Side Chain Changes in a Minibinder Against a Dehydrogenase Domain

The binder covers a helical surface, edged by loops, on a dehydrogenase domain-containing protein from Actinomadura rubrisoli. Nonpolar and aromatic side chains lie there among polar and charged ones, facing the third and fourth helices of the 92-residue binder. Every structure and outcome described here is computed, not measured.

Target sequence: MGKGNEAGEAGMSERFDGSEHPHAYPLLYALGNALDRRGFTTSVGARAVTVARRGDVSLRTQTITCKPRPIDGDRLWFFDALGEPIAQADHVIDAAVIIAADLAPRDVATGGEL

Starting binder: SESIAERLRRRLEEAAENYLGDLDEEVKRRALEKLAEYIKDAETPEELKEKFEEAKDELLDEAEDINKIFIFIGRHRQAVDVFLDELEAEAQ

This is the structural model for those sequences.
Amino acid sequence: MGKGNEAGEAGMSERFDGSEHPHAYPLLYALGNALDRRGFTTSVGARAVTVARRGDVSLRTQTITCKPRPIDGDRLWFFDALGEPIAQADHVIDAAVIIAADLAPRDVATGGEL
Amino acid sequence: SESIAERLRRRLEEAAENYLGDLDEEVKRRALEKLAEYIKDAETPEELKEKFEEAKDELLDEAEDINKIFIFIGRHRQAVDVFLDELEAEAQ
Repeated sequence: MGKGNEAGEAGMSERFDGSEHPHAYPLLYALGNALDRRGFTTSVGARAVTVARRGDVSLRTQTITCKPRPIDGDRLWFFDALGEPIAQADHVIDAAVIIAADLAPRDVATGGEL
Repeated sequence: SESIAERLRRRLEEAAENYLGDLDEEVKRRALEKLAEYIKDAETPEELKEKFEEAKDELLDEAEDINKIFIFIGRHRQAVDVFLDELEAEAQ
């Protein structure tokens, strides 16, 4: 029985089991493609897309989710890892631009510690 | 004797009917024809995936309304993934 049981769970592929919001994955896939074409490496899953700038030695990443936003009539929005809204999901390019800016290299204000 | 490509095309047409964006009907028809052209000779799930990716790149290169084409592609990728799971289940 040991502590190794987690490996089995990690080996299961993500599957669509009916619990996902039916329109979230298409929008996450769309965002992943837009980011990929902008020079990012992406991993698109059923509930999130993980993104990192290609070639960035800092290995900074962002995780983006897609869910209804109640104060906007339950329209689907992209959200960052802190739960802050990024853009309405129909505006894929706007979201990609904002995410790209967030992952831009940072060097001056922090003394170059990236 | 319906081929896997013909079965997938029907599912892609169903997905296009459920697309919520205001993509022009002629643009939708051309995009579906491009997908169908790329997948028509695919015989395996891996070939279907490869051909879908090739069609995606061409659709994005030619897009006039790129936001809507990104979303169209995402919706159809979901339909492809569901179809491939169904094929796998039938083979078991």

Each mutant is built on the best design so far, called the baseline, and compared with it.

If L60→A/F70→H is applied to the binder, predicted binding falls sharply. L60, in helix 3, rests on the target's R37, while F70, in helix 4, lies against the target's A30, N33, A34, R37 and I93. The mutant has no reliable bound position. A shorter side chain and a more polar ring probably cover this patch poorly, though their effects cannot be separated.

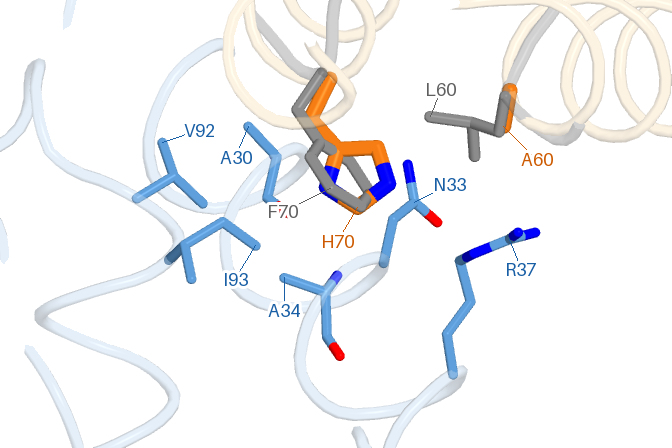
L60→A/F70→H on the baseline pose near target A30, N33, A34, R37 and I93, with old side chains gray, new ones orange and target residues blue. These views use one predicted model apiece and draw its polar contacts as dashes; the text counts only contacts that most of the models share.

The binder is altered by K56→R/Q78→N, and its predicted grip loosens greatly. K56 in helix 3 hydrogen bonds to the target's N33. Q78 in helix 4 bonds to the backbone of target P22 and lies against Y25 and P26. Both changes keep the chemical character but alter the reach, and no dependable complex emerges.

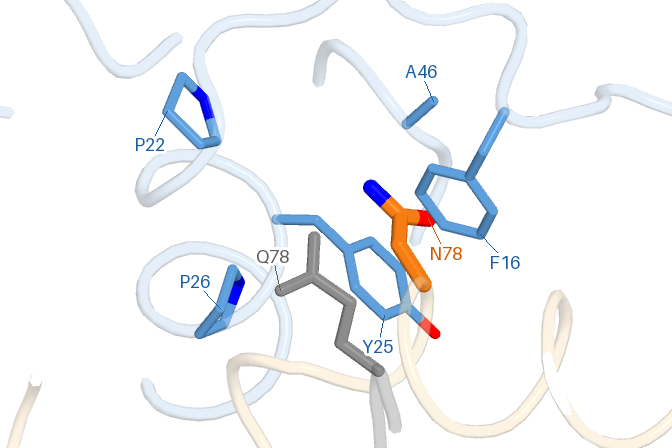
Q78→N on the baseline pose, near target P22, Y25 and P26.

Carrying F52→Y/I71→F, the binder is expected to interact far more weakly than the baseline. F52 only grazes the target's Y29, whereas I71 nestles among target L27, D90 and V92. A ring may be too bulky there, but the mutant's placement is too uncertain to tell.

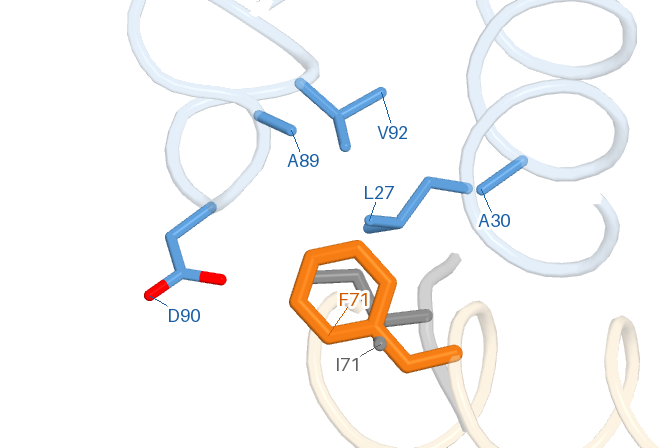
I71→F beside target L27, D90 and V92.

With I71→L/D81→A, predicted binding drops steeply. Leucine moves the branch point of the side chain facing target L27 and V92, and alanine cannot make D81's hydrogen bond to target Y25. Either could explain why the model cannot place this mutant with confidence.

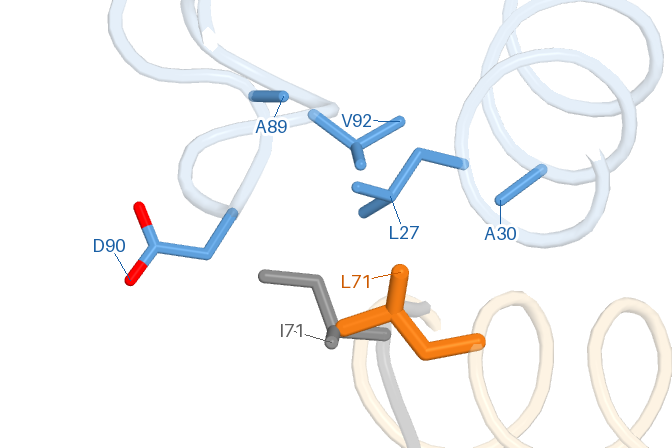
I71→L beside target L27, D90 and V92.

The changes K56→T/I71→T greatly loosen the modelled grip. Threonine is probably too short to replace lysine's bond to target N33, and at 71 it brings a hydroxyl toward target L27 and V92. Again no trustworthy pose results.

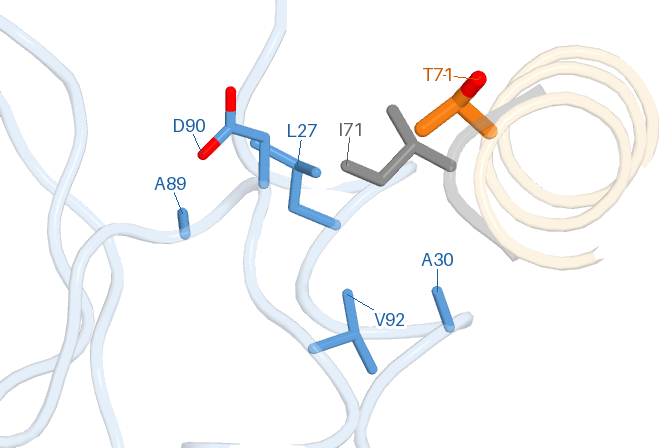
I71→T beside target L27, D90 and V92.

Bearing D81→E alone, the binder forms a much weaker predicted interaction, with no settled position on the target. The charge is unchanged, which suggests that the hydrogen bond to target Y25 depends on aspartate's shorter reach.

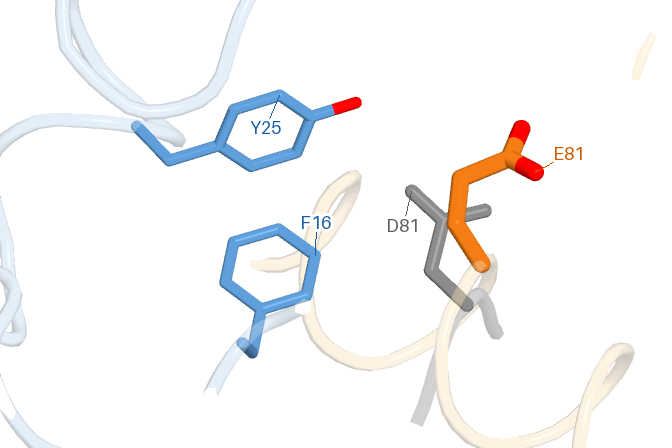
D81→E on the baseline pose, near target F16 and Y25.

If I66→L is applied, predicted binding rises sharply. Isoleucine at this helix 4 position packs against target I93, while leucine only brushes I93 and R37. The contacts do not explain the gain, although leucine generally suits a helix better than β-branched isoleucine. L66 joins the baseline.

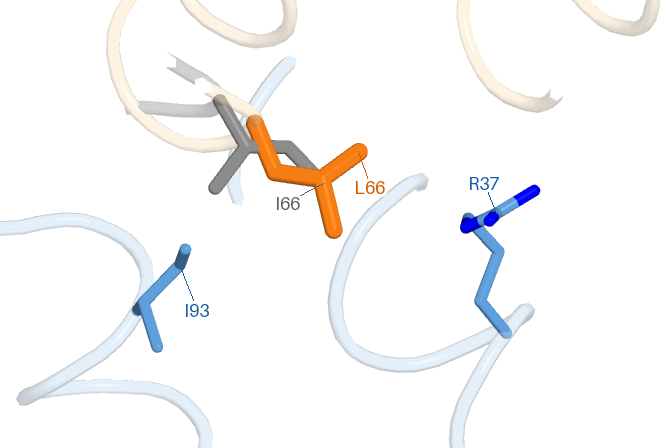
I66→L beside target R37 and I93.

The binder is next altered by Q78→G, and its expected grip slackens greatly. Glycine has no side chain to bond to target P22 or cover Y25 and P26, and it tends to destabilize helices. The mutant cannot be reliably positioned.

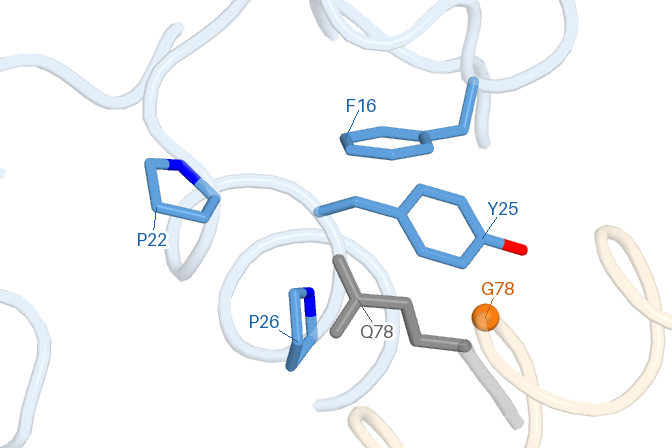
Q78→G on the baseline pose, near target P22, Y25 and P26.

Carrying H76→M, the binder has a stronger predicted interaction than the baseline. Neither side chain makes a lasting contact with the target, so any benefit is probably indirect, perhaps through a steadier helix 4. M76 is kept.

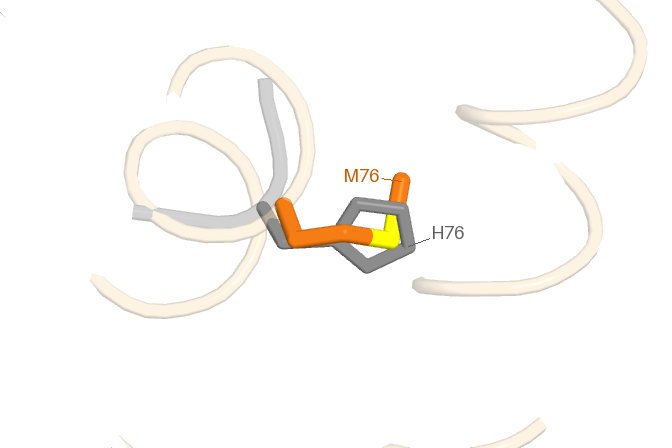
H76→M, with no target residue near enough to draw.

With F52→E, predicted binding goes down. The phenylalanine's light touch on target Y29 disappears, and glutamate finds no steady partner. Even a marginal aromatic contact may be useful, or the ring may support the binder's own fold.

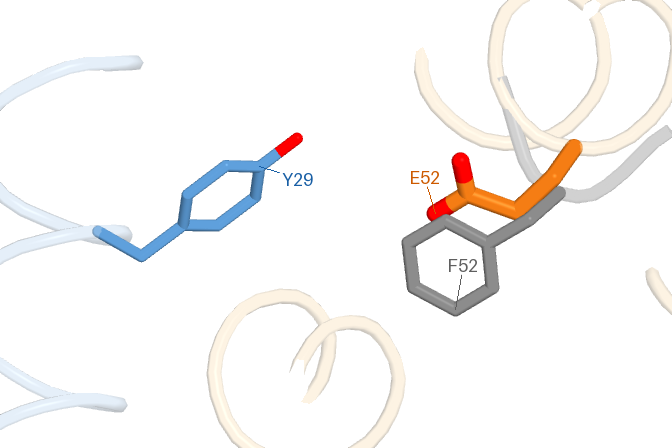
F52→E beside target Y29.

Applied to the present baseline, K56→R/Q78→N loosens the predicted grip greatly. The binder shifts, and R56 bonds to target Y29 instead of N33, while binder E53 loses its own bond to Y29. N78 still touches target Y25 but gives up P26 and the bond to P22.

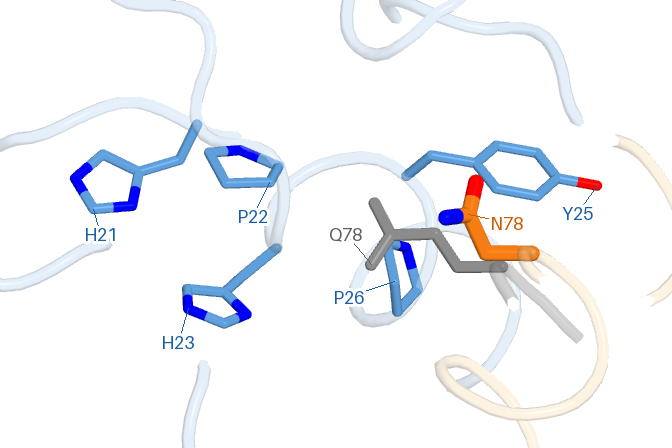
Q78→N beside target P22, Y25 and P26.

With R77→E in helix 4, the modelled interaction is far weaker than the baseline's. Glutamate still lies on target Y29, as arginine does, and adds a hydrogen bond to N33. However, the binder moves, and its E53, Q78 and D81 lose their bonds to target Y29, P22 and Y25, respectively. New contacts, including binder L20 with target H23 and binder D81 with target Y29, apparently do not compensate.

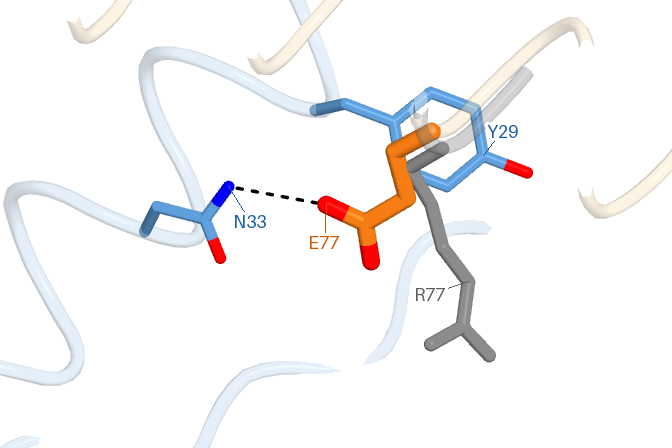
R77→E beside target Y29 and N33, with the baseline binder laid onto the new pose.

If Q78→N is applied alone, predicted binding falls steeply and no reliable pose remains. This change is therefore damaging without K56→R. Asparagine has the same amide as glutamine but one methylene fewer, and probably cannot reach the backbone of target P22.

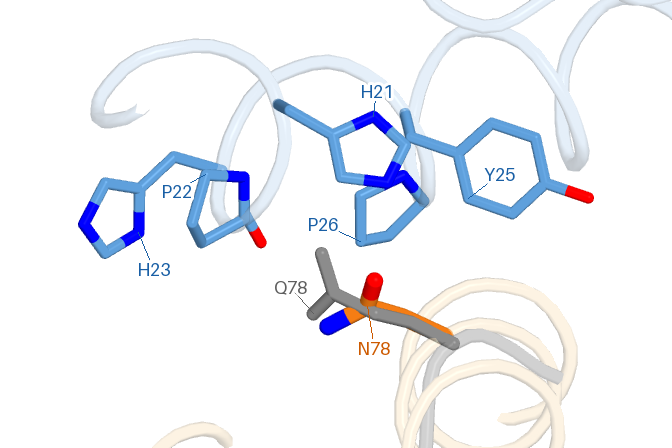
Q78→N on the baseline pose, near target P22, Y25 and P26.

The binder is altered by F70→L/R75→F, and its predicted grip tightens. L70 retains target N33, A34 and I93 while releasing A30 and R37. In the baseline R75 rests on target P26, and F75 covers both P26 and H23, ring-shaped partners that suit an aromatic side chain. Binder D81 also gains a salt bridge with target R15. Neither change can be credited alone, and both are carried forward.

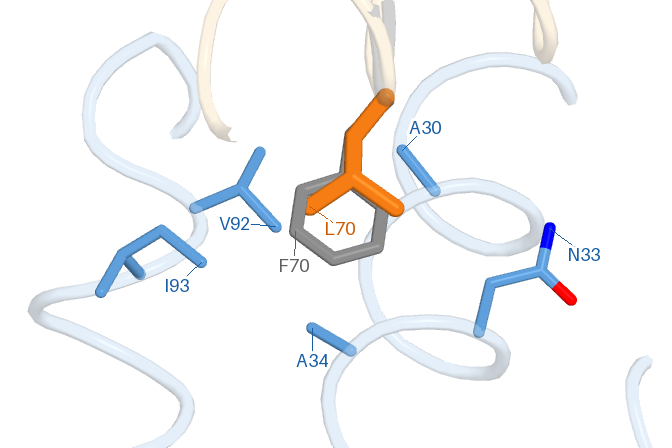
F70→L beside target A30, N33, A34 and I93, with the previous binder laid onto the new pose.

Carrying N67→E/R77→F, the binder is expected to interact far more weakly. N67 in helix 4 bonds to the backbone of target D90, V92 and I93. Glutamate keeps the last two bonds but loses the first, perhaps because it lacks an amide donor and brings negative charge near D90. F77 still lies on target Y29, yet binder L70 loses target I93 and binder D81 loses its bridge to target R15. Either change may be responsible.

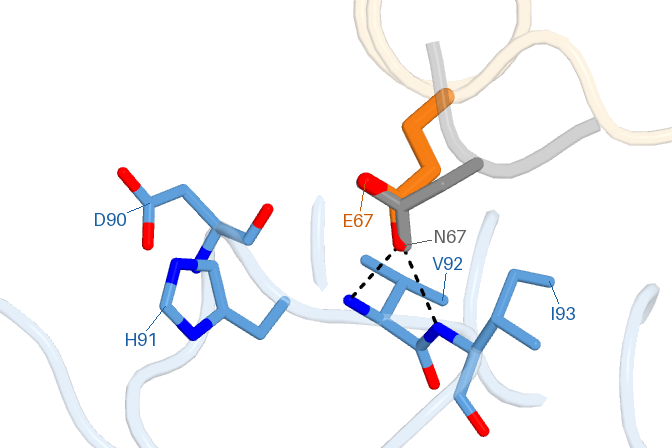
N67→E beside target D90, H91, V92 and I93.

If R77→K is applied, predicted binding stays about level. Lysine keeps the packing on target Y29 and adds contact with Y25, including a hydrogen bond. Since glutamate and phenylalanine also touch Y29 but appear in poorer mutants, positive charge may be what matters here. The baseline retains R77.

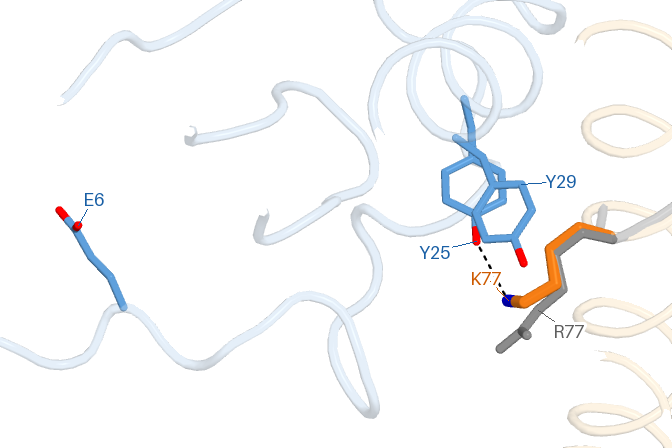
R77→K beside target Y25 and Y29.

The best design overall carries I66→L/F70→L/R75→F/H76→M. It has a confidently modelled interface and is predicted to bind far better than the starting binder.

Final binder: SESIAERLRRRLEEAAENYLGDLDEEVKRRALEKLAEYIKDAETPEELKEKFEEAKDELLDEAEDLNKILIFIGFMRQAVDVFLDELEAEAQ

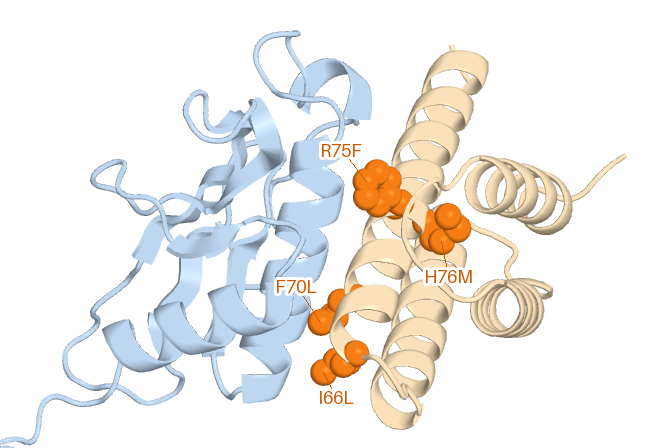
The final complex, with the target pale blue, the binder pale orange and the changed side chains as orange spheres.

The predictions favor a binder whose fourth helix combines nonpolar packing with polar side chains of the proper length. Leucines at 66 and 70 meet target I93, isoleucine at 71 fits against target L27 and V92, and phenylalanine at 75 covers target H23 and P26. Methionine is preferred to histidine at 76, away from the target. Glutamine at 78 reaches the target's P22 backbone, aspartate at 81 engages target Y25 and R15, asparagine at 67 bonds along the target's D90 to I93 loop, and arginine or lysine at 77 lies on target Y29. From helix 3, F52 and E53 meet target Y29, K56 bonds to target N33, and L60 and D61 hold target R37.

The predictions argue against shortening Q78, lengthening D81 or placing glutamate at 52 or 77. Replacing binder K56, L60, N67 or I71 also calls for caution, although these positions are only tested alongside other changes.